A helical minibinder against a YCII-related domain

The surface that the binder covers on this YCII-related domain-containing protein, from unclassified Elusimicrobiota, is formed by one face of a helix, a neighbouring strand and the loops around them. It is largely nonpolar, with charged side chains at its rim.

Target sequence: MVYVITMKMKEGKTFEPGVIQRHVEHLRSLDDNGRLVVCGPFKDGKGGMVVLRAQSQEEAEGMAKQDPFVAEGFEDYEVRELVAANRNNNYLLDSKQA

Starting binder, a 93-residue miniprotein: SNLKAEKNPEVRAIKEKILALARDDDDTNEQIKQLFFQLIEQLAKVFQPTKRAVIDAFTVVEYAFIFLGGKKITEEQAQFLIDFLIELLDKNQ

Folding the sequences together gives this model.
Amino acid sequence: MVYVITMKMKEGKTFEPGVIQRHVEHLRSLDDNGRLVVCGPFKDGKGGMVVLRAQSQEEAEGMAKQDPFVAEGFEDYEVRELVAANRNNNYLLDSKQA
Amino acid sequence: SNLKAEKNPEVRAIKEKILALARDDDDTNEQIKQLFFQLIEQLAKVFQPTKRAVIDAFTVVEYAFIFLGGKKITEEQAQFLIDFLIELLDKNQ
Repeated sequence: MVYVITMKMKEGKTFEPGVIQRHVEHLRSLDDNGRLVVCGPFKDGKGGMVVLRAQSQEEAEGMAKQDPFVAEGFEDYEVRELVAANRNNNYLLDSKQA
Repeated sequence: SNLKAEKNPEVRAIKEKILALARDDDDTNEQIKQLFFQLIEQLAKVFQPTKRAVIDAFTVVEYAFIFLGGKKITEEQAQFLIDFLIELLDKNQ
């Protein structure tokens, strides 16, 4: 299943290169384990998004809590299951996938 | 080491240019970001770090400037980022 983790930078926080590096290491580990779909910071500098493959909402919540941006107190997060739409399922129009 | 970076004239010149632009009130964030990329390239010549560490260094700079959200980088922030990059590349040879 696919989960969208939206992260929002807490009031009064700004970039810190160490937590950025640890976040990138976390992303690399997720990707190496086949869990990472797509990720990135928002251009407005107020947060970012990590899209993950996980077996449950509970597992995705655990993965979000392990993100250094969350664990080290820089960002709040929200986890929402995404019903993936892409060319492989004709943007959810393929009745054979339903 | 840090001493190898401090002795390198190309590293020193880039550091001084970054800090001078950071002190200026002008909107120079893009110029400063490109100087950080040049700094990483020079530090890579000095320390010969792993490819992973170089990728991490570039990525940290990209994220840092996005997280500024259009605000001018301060001299203090620029100095902190410089010191971080030197340590990262020194420690991952």

The binder's third helix runs from the target's R28, past V24 and I20, to P41 and F15, while its fourth helix covers the target's P17. Structures and changes in binding alike are computed, with a structure prediction model scoring the interface in place of any laboratory measurement. All mutations are in the binder, and each variant is made from, and compared with, the best design so far.

The first variant combines T59S, V60A and Y63F. T59 rests on the target's V24, V60 on its P17, I20 and Q21, and Y63 on its I20, H23 and P41. The variant ranks far worse, and no reliable binding mode emerges. All three mutations remove atoms from the middle of the interface, which plausibly leaves it underfilled.

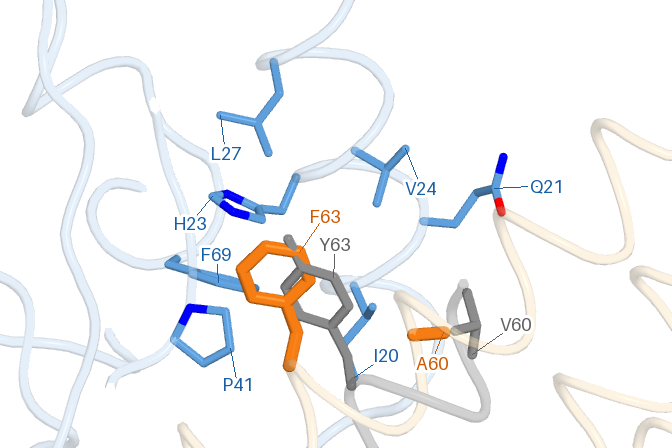
Binder mutations Y63F and V60A near target I20, H23, V24 and P41, with old side chains in gray, new ones in orange and target residues in blue. The close-ups each come from a single predicted structure, whose polar contacts are dashed; some don't hold up in repeat predictions, and the text doesn't count them.

Y63W enlarges the ring lying against the target's I20, H23 and P41, and comes with Q79L and D90N, at positions with no steady contact. The modelled interface improves, and all three are carried forward. W63 keeps the tyrosine's partners and adds the target's L27, G40 and F69, while L79 and N90 remain unengaged. The broader indole probably fills this nonpolar hollow more completely, although the mutation is not tested alone.

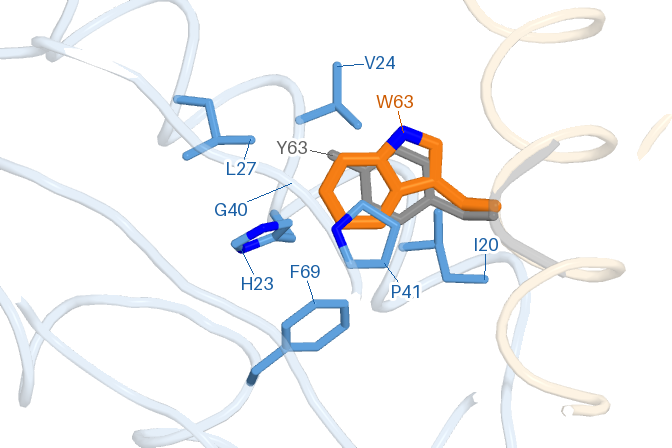
Binder mutation Y63W among target I20, H23, L27, G40, P41 and F69.

Next come F67Y and F80E. F67 touches the target's M9, F15, I20, P41, G45 and F69, and F80 lies over its E16 and P17. This pair is superior by the score and is kept. Y67 retains the target's F15, P41, G45 and F69, and E80 still meets P17 but brings a like charge near E16. Binder residues A64, L68 and Q77 all lose hold of the target's F15. The contacts therefore do not explain the gain; more polar side chains may simply suit partly exposed sites.

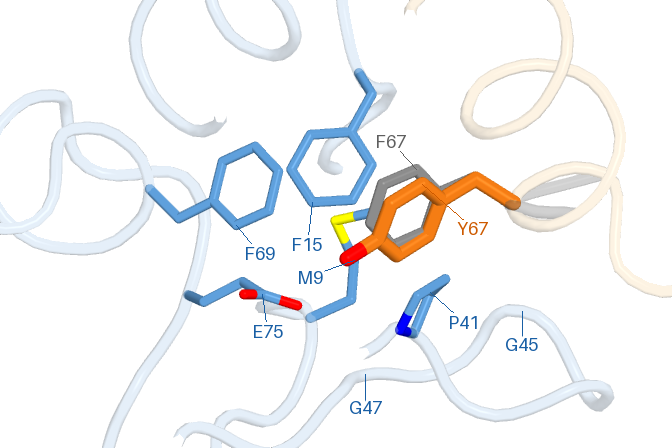
Binder mutation F67Y near target M9, F15, P41, G45 and F69.

K15G and F36H alter the binder's first and second helices, where neither residue steadily touches the target. The score is essentially unchanged, and the pair is not adopted. The new residues make no lasting contact either, consistent with their distance from the interface.

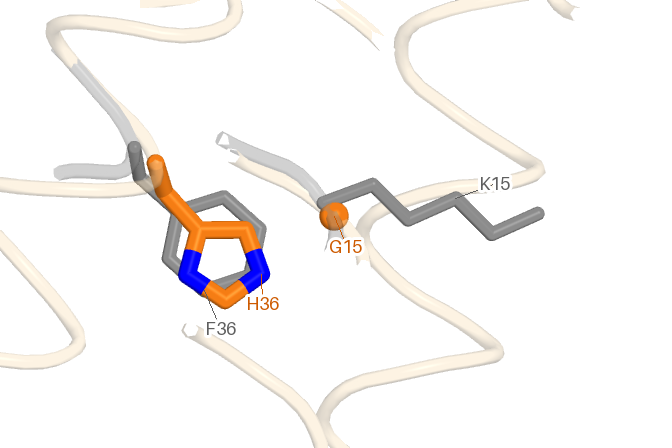
Binder mutations K15G and F36H, with no target residue close enough to draw.

N2S, near the binder's amino terminus, and F47Y, in its second helix, also replace residues without a regular target partner. This variant ranks about level with the best design so far, which stays in place. Neither new hydroxyl group finds a steady contact on the target.

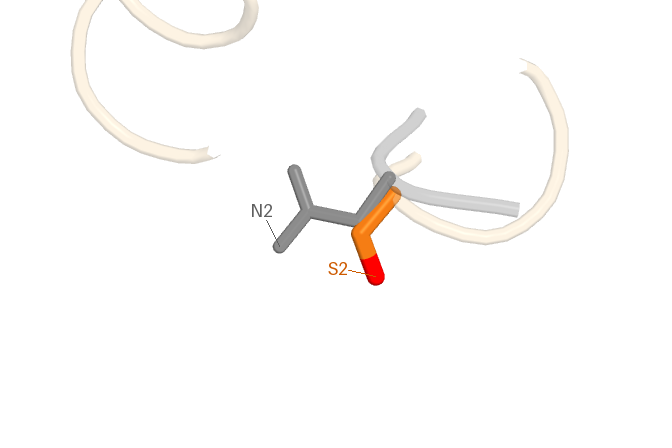
Binder mutation N2S, with no target residue within drawing range.

V60L, I66L, Y67H and F84N are then made together. V60 sits on the target's P17, I20 and Q21, I66 on its P41, Y67 between its F15, P41, G45 and F69, and F84 on its P17, G18 and Q21. The modelled interface deteriorates sharply, and the binder can no longer be placed with confidence. Trading two large rings for smaller polar groups while reshaping two aliphatic side chains probably disrupts too much packing at once.

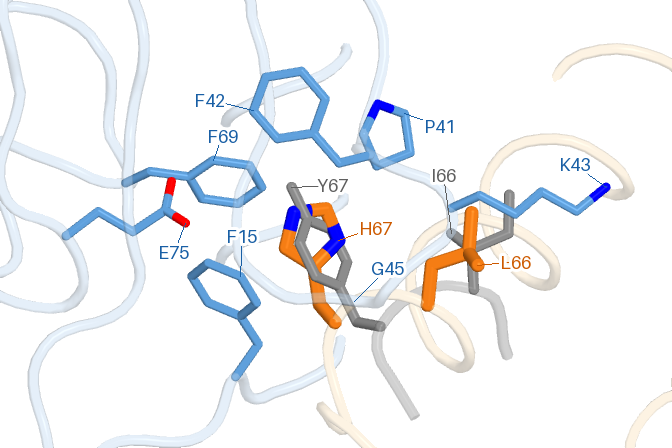
Binder mutations Y67H and I66L near target F15, P41, K43, G45 and F69.

Another variant joins D56N, V60A and L88M. D56 forms a salt bridge with the target's R28, despite lying near its E25; V60 covers its P17, I20 and Q21; and L88 grazes its Q21. The result is far inferior by the score, with no dependable pose. Asparagine cannot supply the charge for the bridge and alanine offers less surface than valine, so either loss could be responsible.

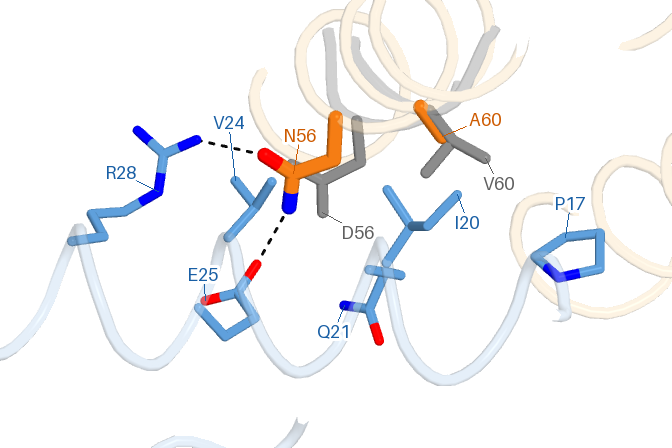
Binder mutations D56N and V60A facing target P17, I20, Q21, E25 and R28.

K15G, F36H and F47Y return, now with the loop mutation D24S. None of the four original residues holds a steady target contact. The combination outperforms the best design so far in silico, and all four are carried forward. The replacements also stay clear of the target, so contacts offer no explanation. D24S is the only newcomer, but an indirect effect on the binder's fold could equally arise from the combination.

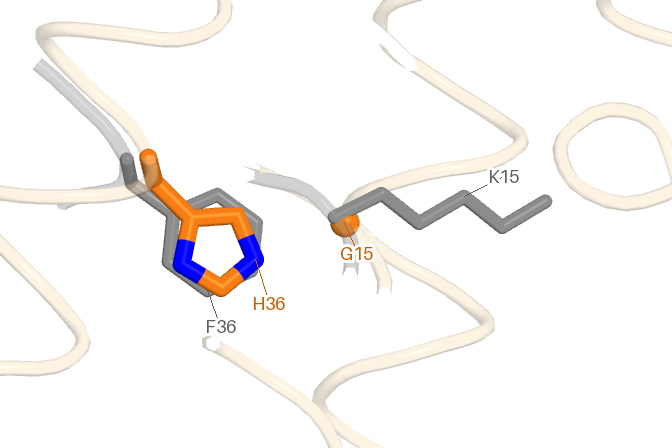
Binder mutations K15G and F36H, without any target residue near enough to show.

The next set is D56K, Y67W, F84N and L88F. It replaces the partner of the target's R28, the ring against its F15 and P41, the ring over its P17, G18 and Q21, and a leucine that skims its Q21. The variant ranks far worse, and the binder shifts on the target. W67 reaches the target's G47, G48 and E75, N84 hydrogen-bonds to the backbone of its F15, and F88 meets its P17. However, the salt bridge is gone, and the binder's R52 and T59 lose the target's R28 and V24. Charge reversal beside an arginine may help dislodge that end of the helix, and the new contacts apparently do not compensate.

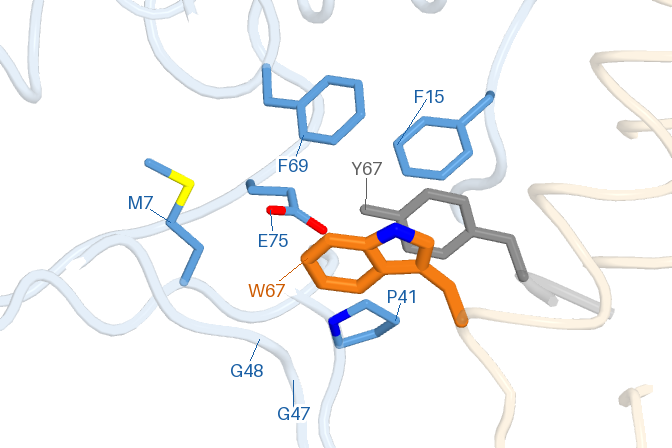
Binder mutation Y67W near target F15, P41, G47, G48, F69 and E75.

I55T, I66Y and E80R change residues that respectively brush the target's R28, lean on its P41 and touch its P17. This design underperforms in silico. T55 and R80 keep much the same contacts, Y66 adds the target's K43, and the binder's Q77 gains a hydrogen bond to the target's T14. Meanwhile Y67 loses the target's G45, possibly because its bulkier neighbour displaces it, though the cause is unclear.

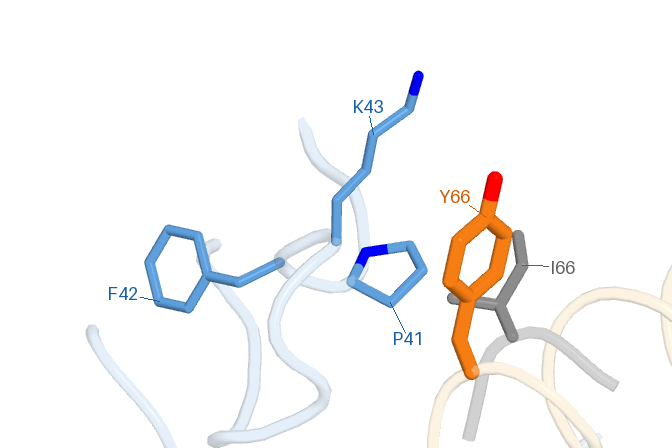
Binder mutation I66Y beside target P41, F42 and K43.

A64D and E80D install two aspartates, where A64 only just reaches the target's I20 and E80 rests on its P17. The modelled interface deteriorates. D64 now presses against the target's I20, while the shorter D80 hardly reaches P17. A carboxylate against a hydrocarbon side chain is costly to strip of water, and aspartate is a poor helix former; both effects may contribute.

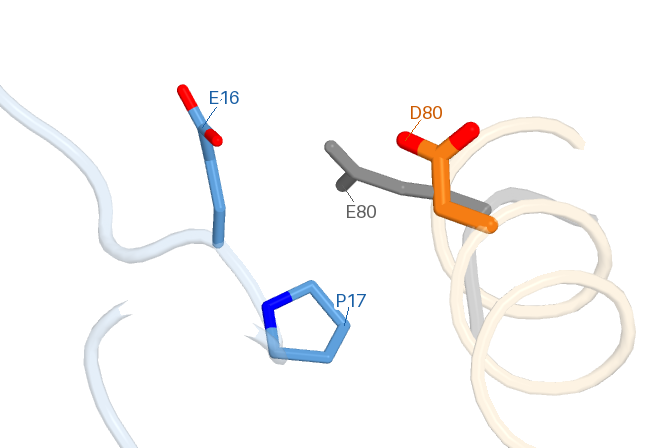
Binder mutation E80D next to target E16 and P17.

E80W and L81W put tryptophans at two positions that both touch the target's P17. The pair is inferior by the score. Both rings contact that proline, and W81 also reaches the target's I20, but the binder's V60 loses P17 and its F84 loses the target's G18. The added bulk seems to displace existing packing.

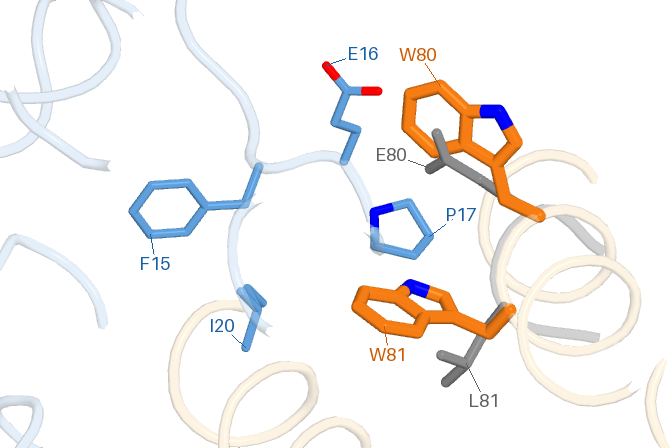
Binder mutations E80W and L81W around target F15, E16, P17 and I20.

I55M, D56P, I66V and Y67L span the third helix. I55 lightly touches the target's R28 and D56 pairs with it, while I66 and Y67 share its P41, with Y67 also meeting its F15, G45 and F69. The design underperforms by a wide margin in silico. M55, P56 and the binder's R52 all lack steady contact with the target's R28. V66 keeps the target's P41, but L67 touches only its F15 and I20. Proline removes a charge and may distort the helix, while leucine covers less than a ring, so both ends probably suffer.

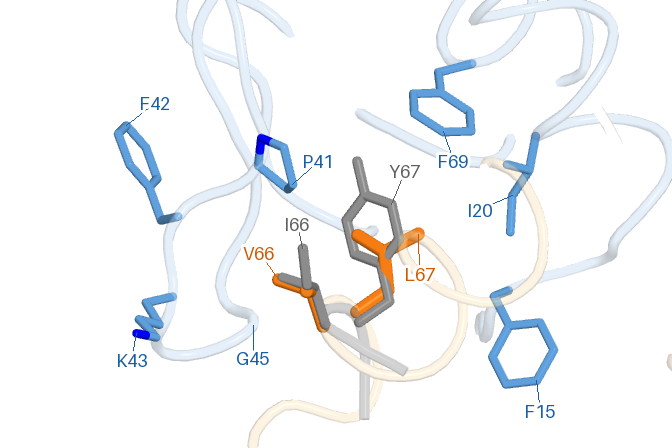
Binder mutations Y67L and I66V near target F15, I20, P41 and F69.

Y67F, G69T and E80D follow. Y67 lies against the target's F15, P41, G45 and F69, the binder's G69 skirts the target loop from K43 to G45, and E80 meets the target's P17. The variant ranks worse. F67 exchanges the target's G45 for I20, T69 takes up the contact with G45, and D80 again draws back from P17. The missing hydroxyl, a stiffer binder loop or the shorter acid could each be the cause.

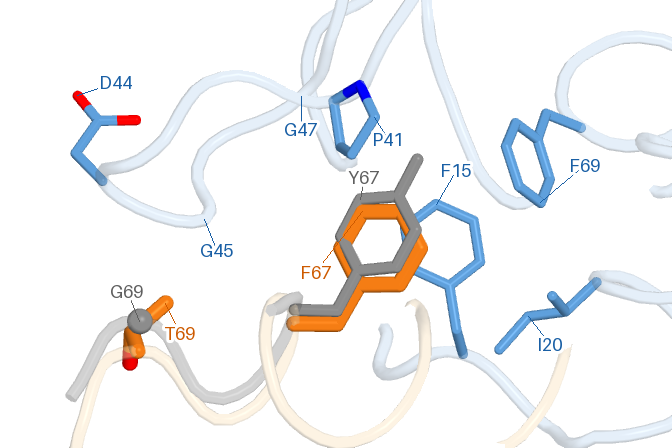
Binder mutations Y67F and G69T near target F15, I20, P41, D44 and G45.

G69R is paired with F84I, changing the glycine at the fringe of the target's K43 to G45 loop and the ring on its P17, G18 and Q21. The modelled interface deteriorates severely. R69 touches the target's G45, and I84 loses its G18. The binder's R52 gains a salt bridge with the target's D32, but V60 and W63 lose the target's P17 and I20, respectively. A branched side chain may cover the flat proline and glycine patch less well than a ring, although the loop mutation could also unsettle the core.

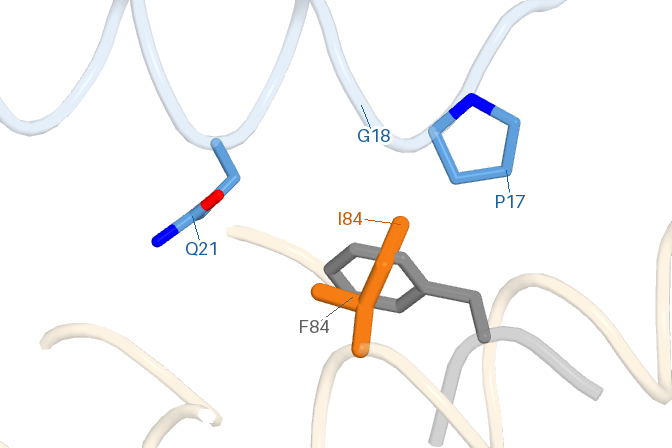
Binder mutation F84I over target P17, G18 and Q21.

V60Y, Y67F and E80R replace the valine on the target's P17, I20 and Q21, the tyrosine by its F15 and P41, and the glutamate on its P17. The variant is markedly inferior by the score. R80 forms a salt bridge with the target's E16, and F67 regains its M9 and I20. Y60, however, leaves the target's P17 and I20 for Q21 and V24, while the binder's T59 and F84 lose the target's V24 and G18. Tyrosine is probably too large for the valine's site.

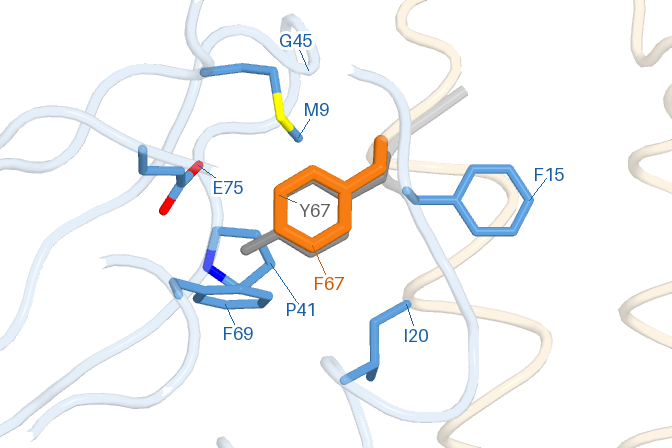
Binder mutation Y67F among target M9, F15, I20, P41 and F69.

D56P, E80V, L81R and L88Q are combined. D56 pairs with the target's R28, E80 and L81 flank its P17, and L88 grazes its Q21. This design ranks much worse. V80 and Q88 preserve the old contacts, but P56 scarcely meets the target's R28 and R81 scarcely meets its P17. The binder's F84 also slips off the target's G18. Losing the salt bridge and replacing a nonpolar contact with a charge are both plausible causes.

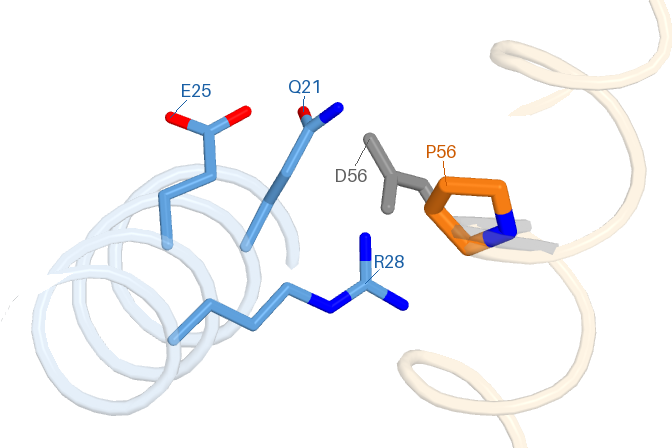
Binder mutation D56P near target Q21, E25 and R28.

The best design overall carries K15G, D24S, F36H, F47Y, Y63W, F67Y, Q79L, F80E and D90N. It ranks far better than the start, and its interface is predicted with confidence.

Final binder: SNLKAEKNPEVRAIGEKILALARSDDDTNEQIKQLHFQLIEQLAKVYQPTKRAVIDAFTVVEWAFIYLGGKKITEEQALELIDFLIELLNKNQ

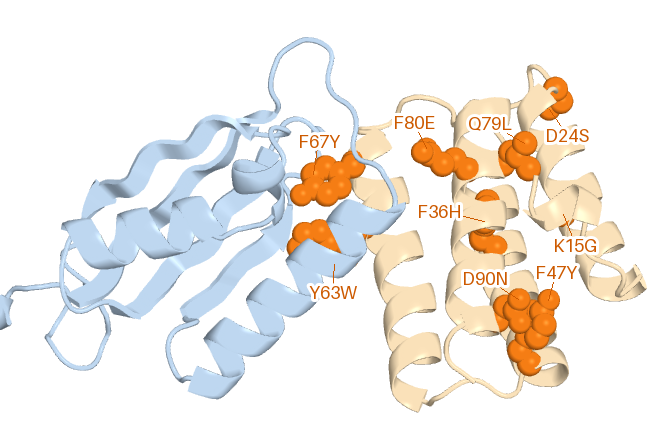
The final complex, with the target in pale blue, the binder in pale orange and side chains that differ from the start as orange spheres.

Because mutations come in groups, the preferences of single positions are inferred. The predictions favor an aromatic core: tryptophan at binder position 63, in the hollow lined by the target's I20, H23, L27, P41 and F69, and tyrosine at 67, against its F15, P41 and G45. Compact side chains complete the fit, with T59 on the target's V24, V60 on its P17 and I20, and I66 on its P41. The fourth helix best covers the target's P17 with E80, L81 and F84, and at the rim the predictions favor D56 opposite the target's R28.

They disfavor removing that acid, shrinking or enlarging V60, giving up the ring at 84, crowding the target's P17 with tryptophans, placing a charge against its I20, and replacing the binder's G69. An added salt bridge or hydrogen bond does not rescue any variant here that gives up existing packing.